The target is the Arabidopsis thaliana transcription factor PRE4: MSSRKSRSRQTGASMITDEQINDLVLQLHRLLPELANNRRSGKVSASRVLQETCSYIRNLSKEVDDLSERLSQLLESTDSAQAALIRSLLMQ

The starting binder is a nanobody, numbered sequentially along its chain: EVQLVESGGRLVRTGGSLRLSCAASGDISGIIAMGWFRQAPGKEREVVAEIQTSKGSTWHADFVKGRFTISRDNAKNTVYLQMNSLKPEDTAVYYCAALVWLPDGYYEDHWGQGTQVTVSS

Folding the sequences together gives this model.
């Protein structure tokens, strides 16, 4: 009698359980309230939740880059000791 | 299918207290979390609090921390939101939600029809 399980193919790798995946999804909702607020009717997979999380993080990173560029432009147009100090802090 | 029924919303004065209830029925075996959301006039819906069904761990949004407490009665499949020190800005429709893990590996949100909470000055 053969008792082969499809999830035992990987040697030396830990198995990720449904409980661990669900805990991760719930933790993401707690850390990223925007994801929790965007919950809607319909079904989503754990994979889709992770993709949406990655997309949200990319958008935040883009916002940080855009804000940093705006600050740099303001600092270039400002001739003060305060601007020089702020500029040095941003470069650390 | 999961059915969620909220109750307990009413008019209260500023500083008052109120307890909301949400009873879950139907095919509840896959529920991994239950929680409360609210939507005030002219605002987007926002999460208020959530409780995991397996561990019972809770989470509360910063804007209600110290004032609202989520809890669950496991025997009745009912979650509660105890609301203390109510302010006019807490006026909203409060929705119960359940996050369901399905056998095919999908997540599905189920929503109640909402209960109105009004806080007068």
């Amino acid at each position: 009698m053969s008792s082969r399980k499809s999830r035992s193919r990987q040697t030396g790798a830990s198995m990720i359980t449904d409980e661990q995946i669900n805990d991760l999804v719930l933790q993401l909702h707690r850390l990223l309230p925007e994801l929790a607020n965007n919950r809607r009717s319909g079904k989503v997979s754990a994979s889709r939740v992770l993709q949406e999380t990655c997309s949200y993080i990319r958008n935040l990173s883009k916002e940080v880059d855009d804000l940093s560029e705006r600050l740099s432009q303001l600092l270039e147009s400002t001739d003060s000791a305060q601007a020089a100090l702020i500029r040095s802090l941003l470069m650390q | 299918e999961v059915q969620l029924v909220e109750s307990g919303g009413r008019l209260v004065r500023t500083g008052g207290s109120l307890r909301l209830s949400c009873a879950a029925s139907g095919d509840i075996s896959g529920i991994i979390a239950m929680g409360w959301f609210r939507q005030a006039p002219g605002k987007e819906r926002e999460v208020v609090a959530e409780i995991q069904t397996s561990k019972g761990s809770t989470w509360h949004a910063d804007f209600v921390k110290g004032r609202f407490t989520i809890s669950r009665d496991n025997a009745k499949n009912t979650v509660y939101l105890q609301m203390n020190s109510l302010k006019p800005e807490d006026t909203a429709v409060y929705y119960c939600a359940a996050l369901v893990w399905l056998p095919d590996g999908y997540y599905e949100d189920h929503w109640g029809q909402g209960t109105q909470v009004t806080v007068s000055s």

All structures and binding outcomes here are computed predictions, not measurements.

Should we expect Trp59Gln with Asp104Gln in the binder to boost binding?

Prediction: No, expect a decline. Trp59 in CDR2 rests against target Arg30, while Asp104 in CDR3 only grazes target Lys43. The mutant has no reliable pose. Losing the aromatic ring is a plausible cause, though the two effects cannot be separated. The starting design remains the incumbent, our best so far.

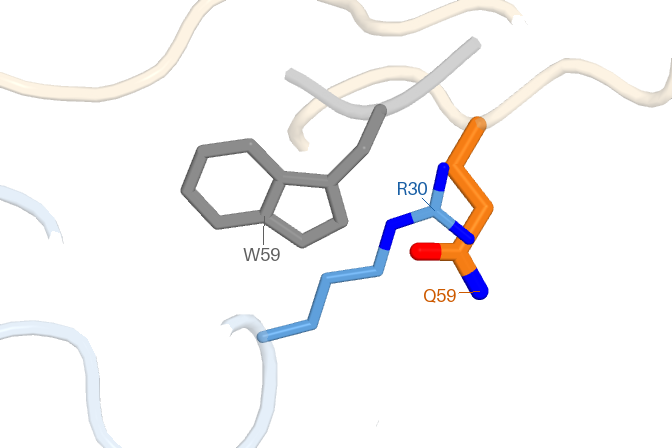
Trp59Gln beside target Arg30, with the old side chain gray, the new one orange and target residues blue. The close-ups each come from a single predicted structure, whose polar contacts are dashed; the description keeps to bonds found in a majority of the models.

Can Thr53Ser be regarded as beneficial for engaging the target?

Prediction: No, it is inconsequential. Neither side chain makes a lasting target contact from this CDR2 position. Some framework contacts rearrange around target Asn37, to no net advantage, and Thr53 stays.

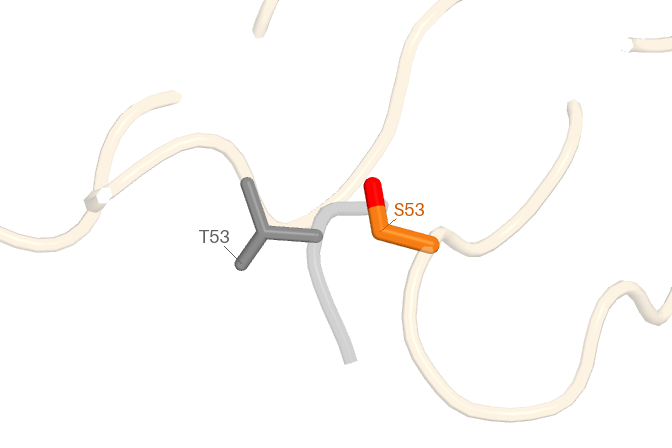
Thr53Ser, with no target residue near enough to draw.

Is there any binding benefit from Leu99Phe with Trp101Ser?

Prediction: Yes, a slight one. Leu99 hardly reaches the target, whereas the larger phenylalanine lies against its helix at Val25, Leu26 and His29. Ser101 gives up tryptophan's packing on target Asp18 and Asn22, and binder Glu50 switches its salt bridge from target Arg39 to Arg30. Neither replacement can claim the gain alone, and both are carried forward.

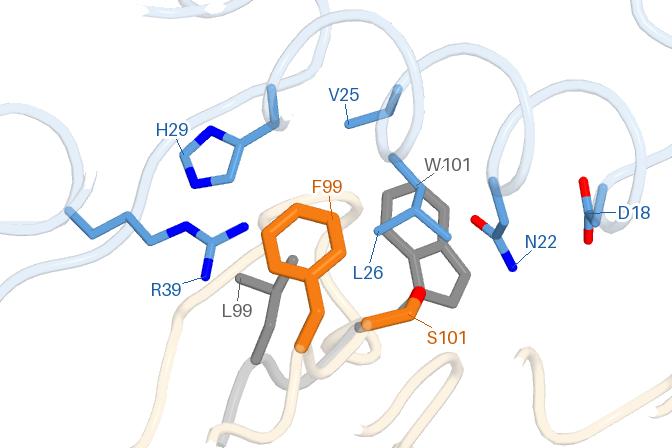
Leu99Phe and Trp101Ser among target Asp18, Asn22, Val25, Leu26, His29 and Arg39.

Is the Gly105Asn mutant a better binder than the incumbent?

Prediction: Yes, slightly better. Glycine only brushes target Ser45 and Ala46. Asparagine packs against target Ile21 and makes a backbone-to-backbone hydrogen bond with Ala46, suggesting that a side chain here helps seat CDR3. Binder Glu50 and Lys55 also gain salt bridges to target Arg39 and Asp23. Asn105 is kept.

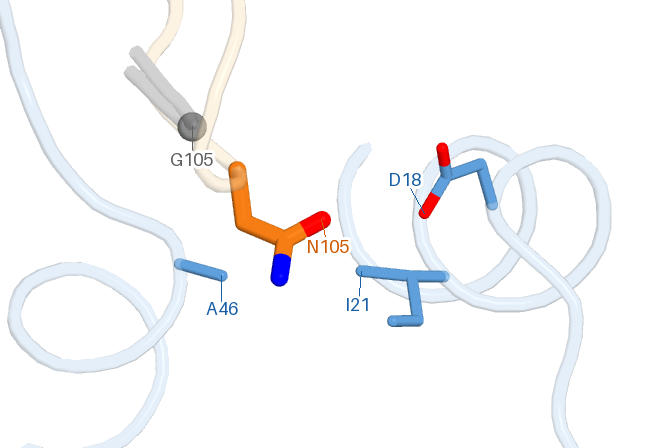
Gly105Asn near target Asp18, Ile21 and Ala46.

Is the combination of Glu50Trp, Gln52Trp, Lys55Asn and Ser101Asn expected to enhance or reduce affinity?

Prediction: Expected to reduce it greatly. In the incumbent, these positions supply salt bridges to target Arg39 and Asp23, packing on Leu26 and a hydrogen bond to Asn22. The mutant cannot be placed with confidence and is dropped. Two bulky rings may crowd CDR2, but no single replacement can be blamed.

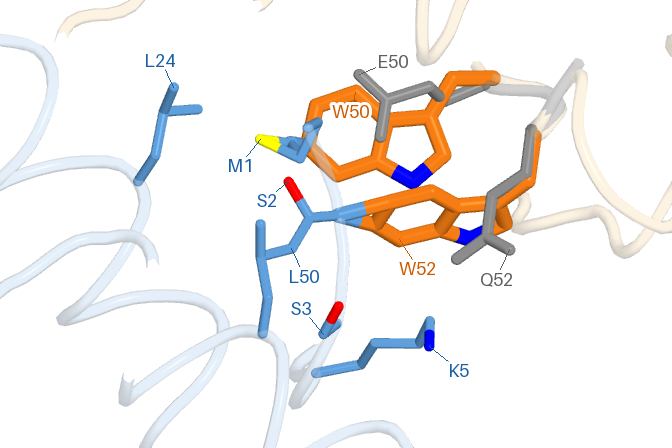
Gln52Trp and Glu50Trp, with the old binder laid onto the new pose, near target Met1, Ser2, Ser3, Lys5, Leu24 and Leu50.

Would Lys55Asp, Phe99Leu, Ser101Leu and Asn105Gly together tighten or loosen the grip on the target?

Prediction: Loosen it. The outgoing residues pair with target Asp23, pack against Ile21, Val25 and Leu26, and hydrogen-bond to Asn22 and Ala46. With no dependable pose, we cannot say which contacts survive. The incumbent stands.

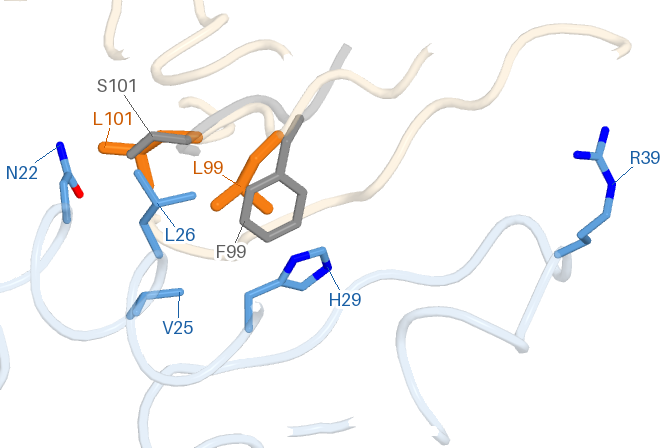
Phe99Leu and Ser101Leu near target Asn22, Val25, Leu26, His29 and Arg39.

Should we expect Glu50Asp to boost binding?

Prediction: No, expect a decline. The shorter acid pairs with target Arg30 instead of Arg39. Binder Phe37 and Asp109 also stop packing against Arg39, and Lys55 loses its bridge to target Asp23. In this background the new pairing apparently fails to cover the losses, so Glu50 stays.

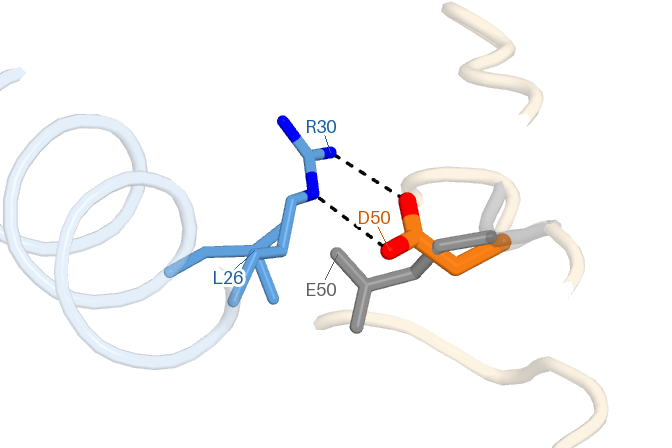
Glu50Asp near target Leu26 and Arg30, with the old binder laid onto the new pose.

Can Ser57Asp be regarded as beneficial for engagement?

Prediction: No, it makes little difference. An acid near target Arg30 might seem attractive, but neither residue holds a steady contact here. Contacts elsewhere are traded without net gain, and Ser57 remains.

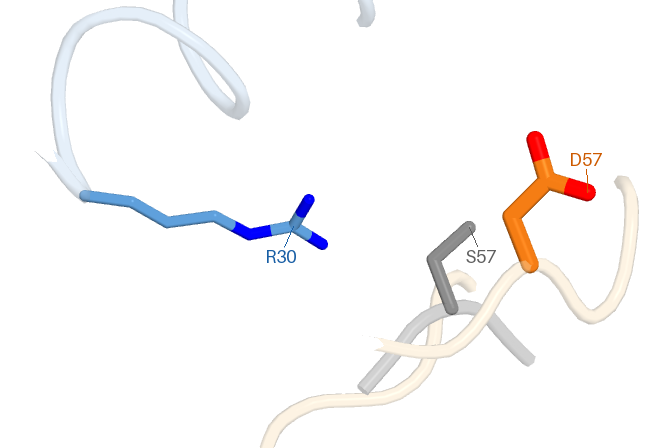
Ser57Asp near target Arg30.

Any binding benefit from Tyr106Thr?

Prediction: None, it is a liability. In CDR3, tyrosine lies along the target's loop at Lys43 and Ser45, while threonine reaches only Ser45. The small, branched side chain probably covers too little of the loop, and Tyr106 is retained.

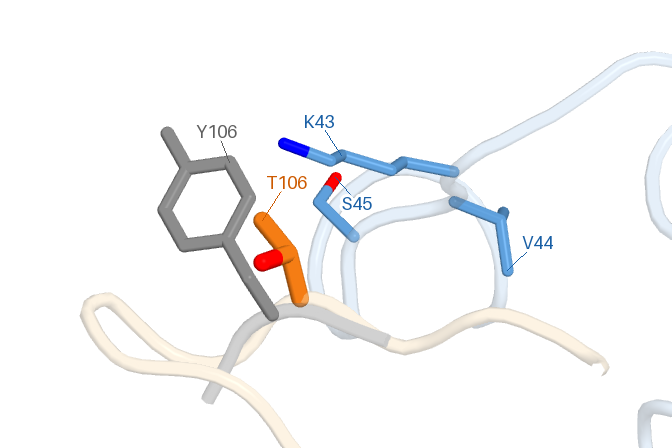
Tyr106Thr beside target Lys43, Val44 and Ser45.

Does the mutant with Glu50Asp, Gln52Ser, Phe99Leu and Asn105Leu bind better than the incumbent?

Prediction: Yes, it is the better binder. Leu105 keeps the backbone bond to target Ala46 and packs against Arg9 as well as Ile21. Asp50 both leans on target Arg30 and forms a salt bridge with it. Ser52 and Leu99 largely surrender the packing around target Leu26. Glu50Asp was unfavorable alone, so its companions seem to offset or alter its effect. All four enter the incumbent.

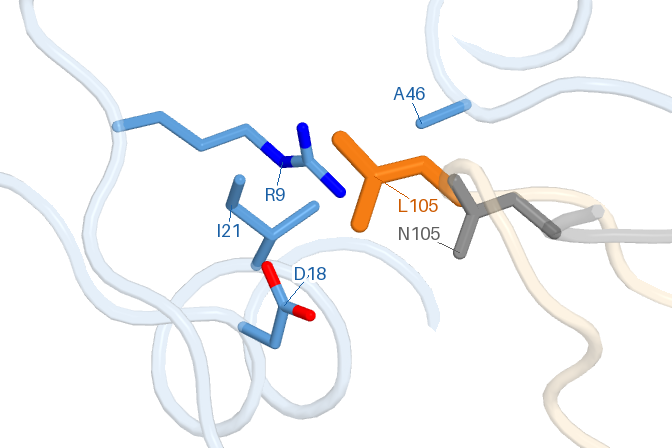
Asn105Leu among target Arg9, Asp18, Ile21 and Ala46.

Is Leu105Gly expected to enhance or reduce affinity?

Prediction: Expected to reduce it sharply. The packing on target Arg9 and Ile21 disappears, as does the backbone bond to Ala46, and the pose shifts. Glycine could in principle make that bond, so the side chain probably helps hold the backbone in position. Leu105 stays.

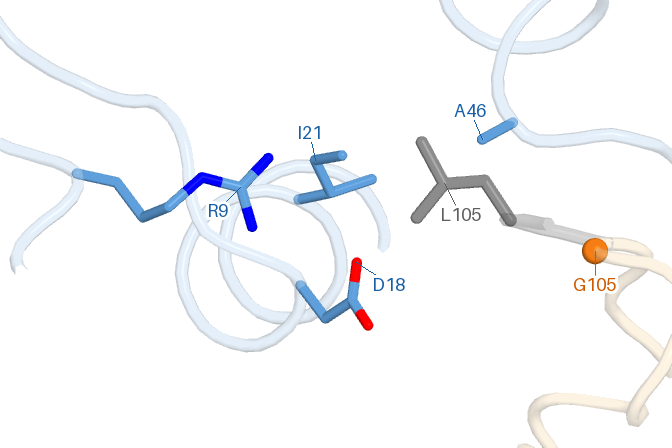
Leu105Gly among target Arg9, Asp18, Ile21 and Ala46.

Would Leu99Glu tighten or loosen the grip?

Prediction: Neither, likely. Glutamate turns a glancing contact with target Arg39 into a salt bridge, while binder Ala33 loses its packing on target Leu26. The cost of stripping water from a charge may cancel the reward for pairing it. Leu99 remains.

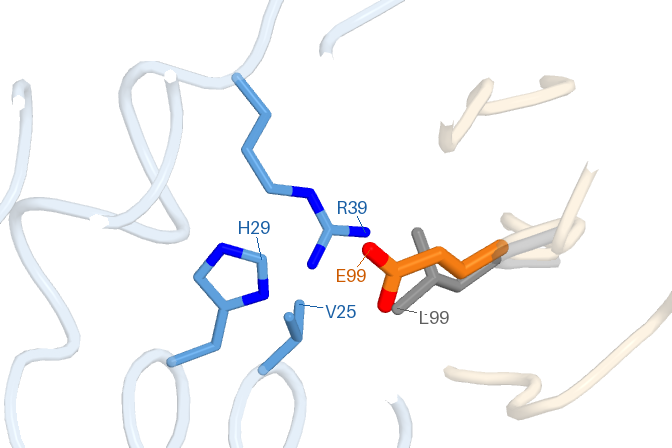
Leu99Glu near target Val25, His29 and Arg39.

Should we expect a boost from Gly30Gln, Ile51Asp, Lys55His and Asp109Ser?

Prediction: No, expect a decline. Ser109 exchanges the salt bridge and packing at target Arg39 for hydrogen bonds to His29 and Ser41. His55 rests against target Glu19 and Asp23 without lysine's salt bridge, and binder positions 30 and 51 make little or no contact. Releasing Arg39 may matter, but this mutant does not isolate it. None of the four is kept.

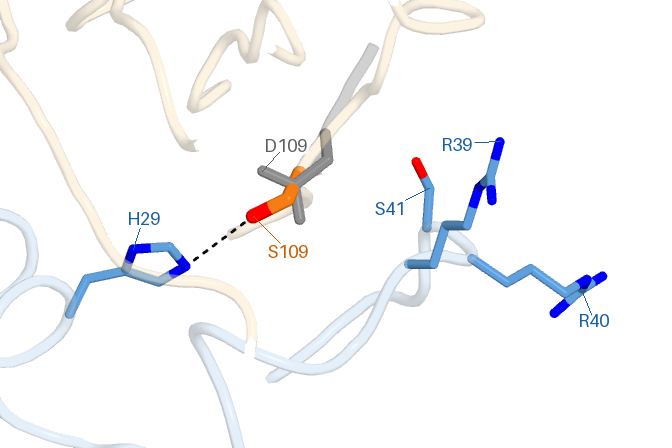
Asp109Ser near target His29, Arg39, Arg40 and Ser41.

Can Ile28Leu, Lys55Gly, Ser101Leu and Leu105Gly together be regarded as beneficial?

Prediction: No, they are highly detrimental. Gly55 loses the bridge to target Asp23, Gly105 loses the hold on Arg9, Ile21 and Ala46, and the new leucines add no firm contact. The pose moves, and binder Tyr107 stops packing on target Asn22 and Ala46. Leu105Gly was very costly alone and could suffice to explain this. The incumbent holds.

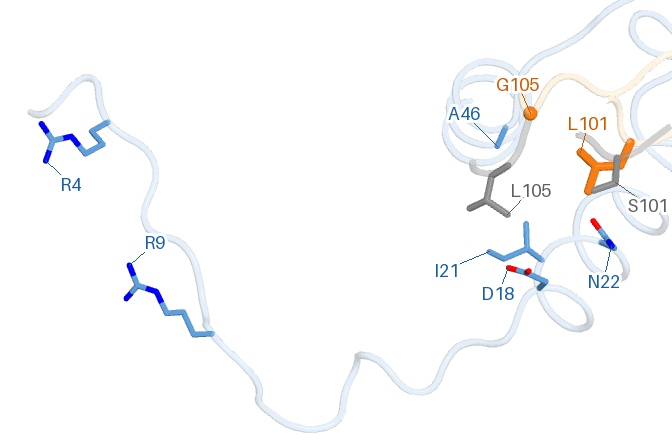
Leu105Gly and Ser101Leu near target Arg4, Arg9, Asp18, Ile21, Asn22 and Ala46.

Any binding benefit from Lys55Asp alone?

Prediction: Yes, a benefit. A salt bridge from CDR2 to target Asp23 gives way to two negative charges close together, which would ordinarily repel. The contacts do not explain the gain. Asp55 is carried forward.

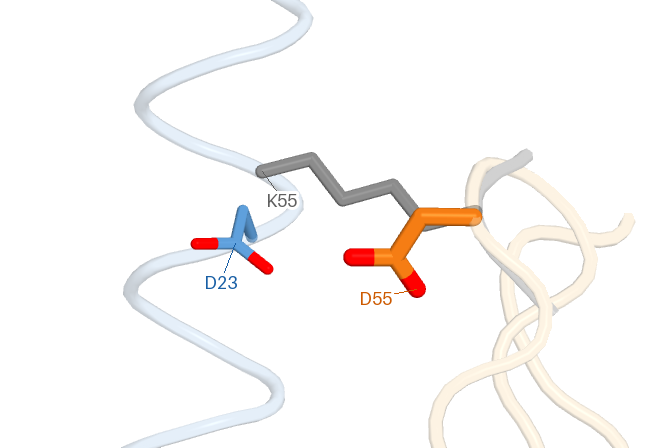
Lys55Asp beside target Asp23.

Is the Trp59Glu mutant a better binder than the incumbent?

Prediction: No, it is a poorer one. Tryptophan covers target Arg30 and Pro33 and hydrogen-bonds to the Arg30 backbone. Glutamate keeps only the packing on Arg30, forming no salt bridge, and binder Val47 loses contact with target Pro33 and Ala36. A broad ring seems to suit this patch better than a complementary charge, and Trp59 stays.

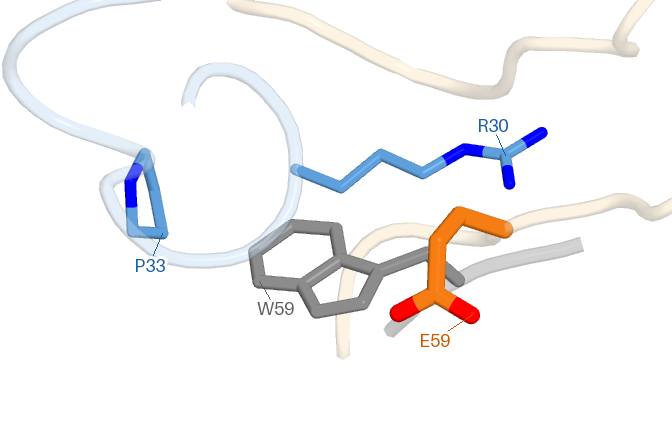
Trp59Glu beside target Arg30 and Pro33.

Is Tyr106Trp expected to enhance or reduce affinity?

Prediction: Expected to do neither. Both rings lie against target Lys43, Val44 and Ser45. Taken with the threonine result, this suggests that an aromatic face is useful and tyrosine's is large enough. Tyr106 remains.

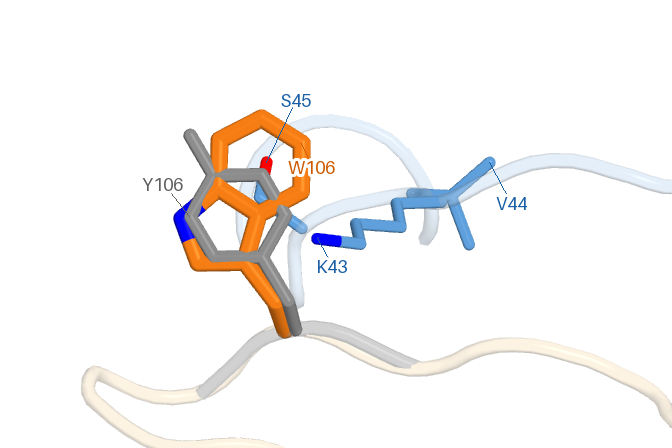
Tyr106Trp along target Lys43, Val44 and Ser45.

Would Ala33Leu, Ser57Gln, Tyr107Ile and Asp109Trp tighten or loosen the grip?

Prediction: Loosen it considerably. In the incumbent, Ala33 touches target Leu26, Ser57 hydrogen-bonds to target Arg30, and Asp109 pairs with target Arg39. Tyr107 spans the target's Asn22, Val25, Val44 and Ala46. Changing all four leaves no trustworthy pose and no identifiable culprit, and the mutant is set aside.

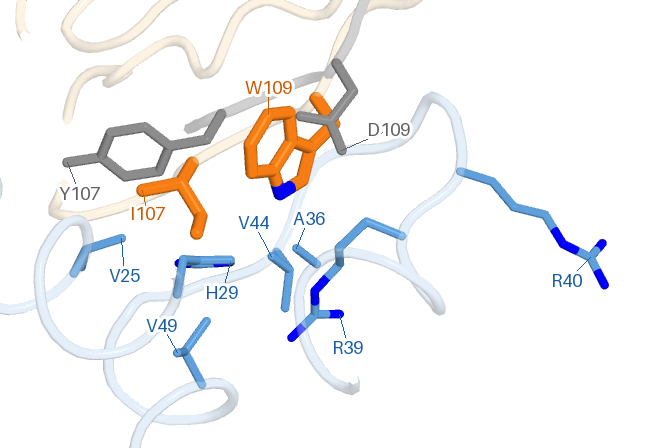
Tyr107Ile and Asp109Trp near target Val25, His29, Ala36, Arg39, Arg40, Val44 and Val49.

Should we expect Asp50Glu to boost binding?

Prediction: No, expect a decline. Glutamate keeps the salt bridge to target Arg30 but no longer packs against it, and binder Arg45, Val47 and Tyr106 each lose a contact. The opposite replacement was also unfavorable earlier, so the preferred length of this acid probably depends on the surrounding residues. Asp50 stays.

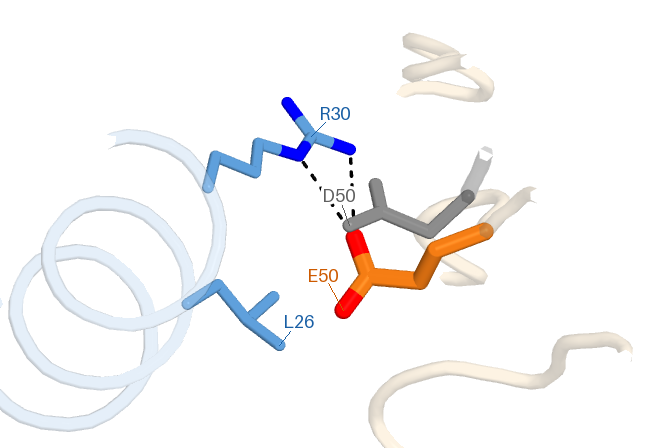
Asp50Glu near target Leu26 and Arg30.

The best design overall carries Glu50Asp, Gln52Ser, Lys55Asp, Trp101Ser and Gly105Leu relative to the start: EVQLVESGGRLVRTGGSLRLSCAASGDISGIIAMGWFRQAPGKEREVVADISTSDGSTWHADFVKGRFTISRDNAKNTVYLQMNSLKPEDTAVYYCAALVSLPDLYYEDHWGQGTQVTVSS

It is predicted to bind far better than the starting nanobody, with moderate confidence in the modelled interface.

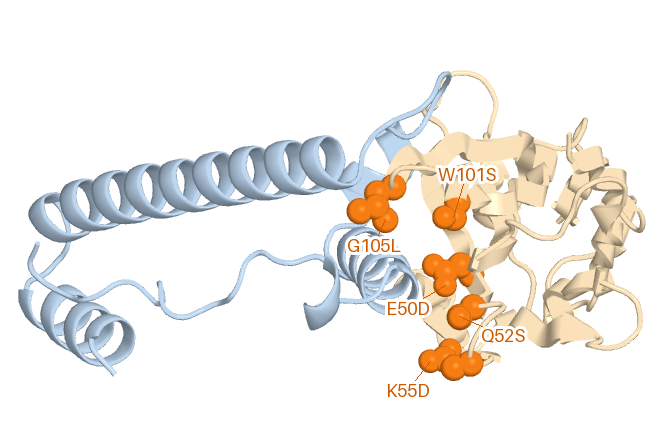
The final complex, with the target pale blue, the binder pale orange and side chains that differ from the start as orange spheres.

What, then, does PRE4 want from a binder? In CDR3, the predictions favor a side chain such as leucine at 105, reaching target Ile21 while its backbone bonds to Ala46, and an aromatic ring at 106 along the target's Lys43 to Ser45 loop. Binder Tyr107, which spans helix and loop, and Asp109, which pairs with target Arg39, look worth keeping, although neither is tested alone.

In CDR2, they favor tryptophan at 59 over target Arg30 and Pro33, and an acid at 50, with aspartate preferred in the final setting. They also prefer aspartate to lysine at 55, for reasons the contacts leave open. They argue against glycine at 105, trading the rings at 59 or 106 for smaller polar side chains, and assuming that another salt bridge must help.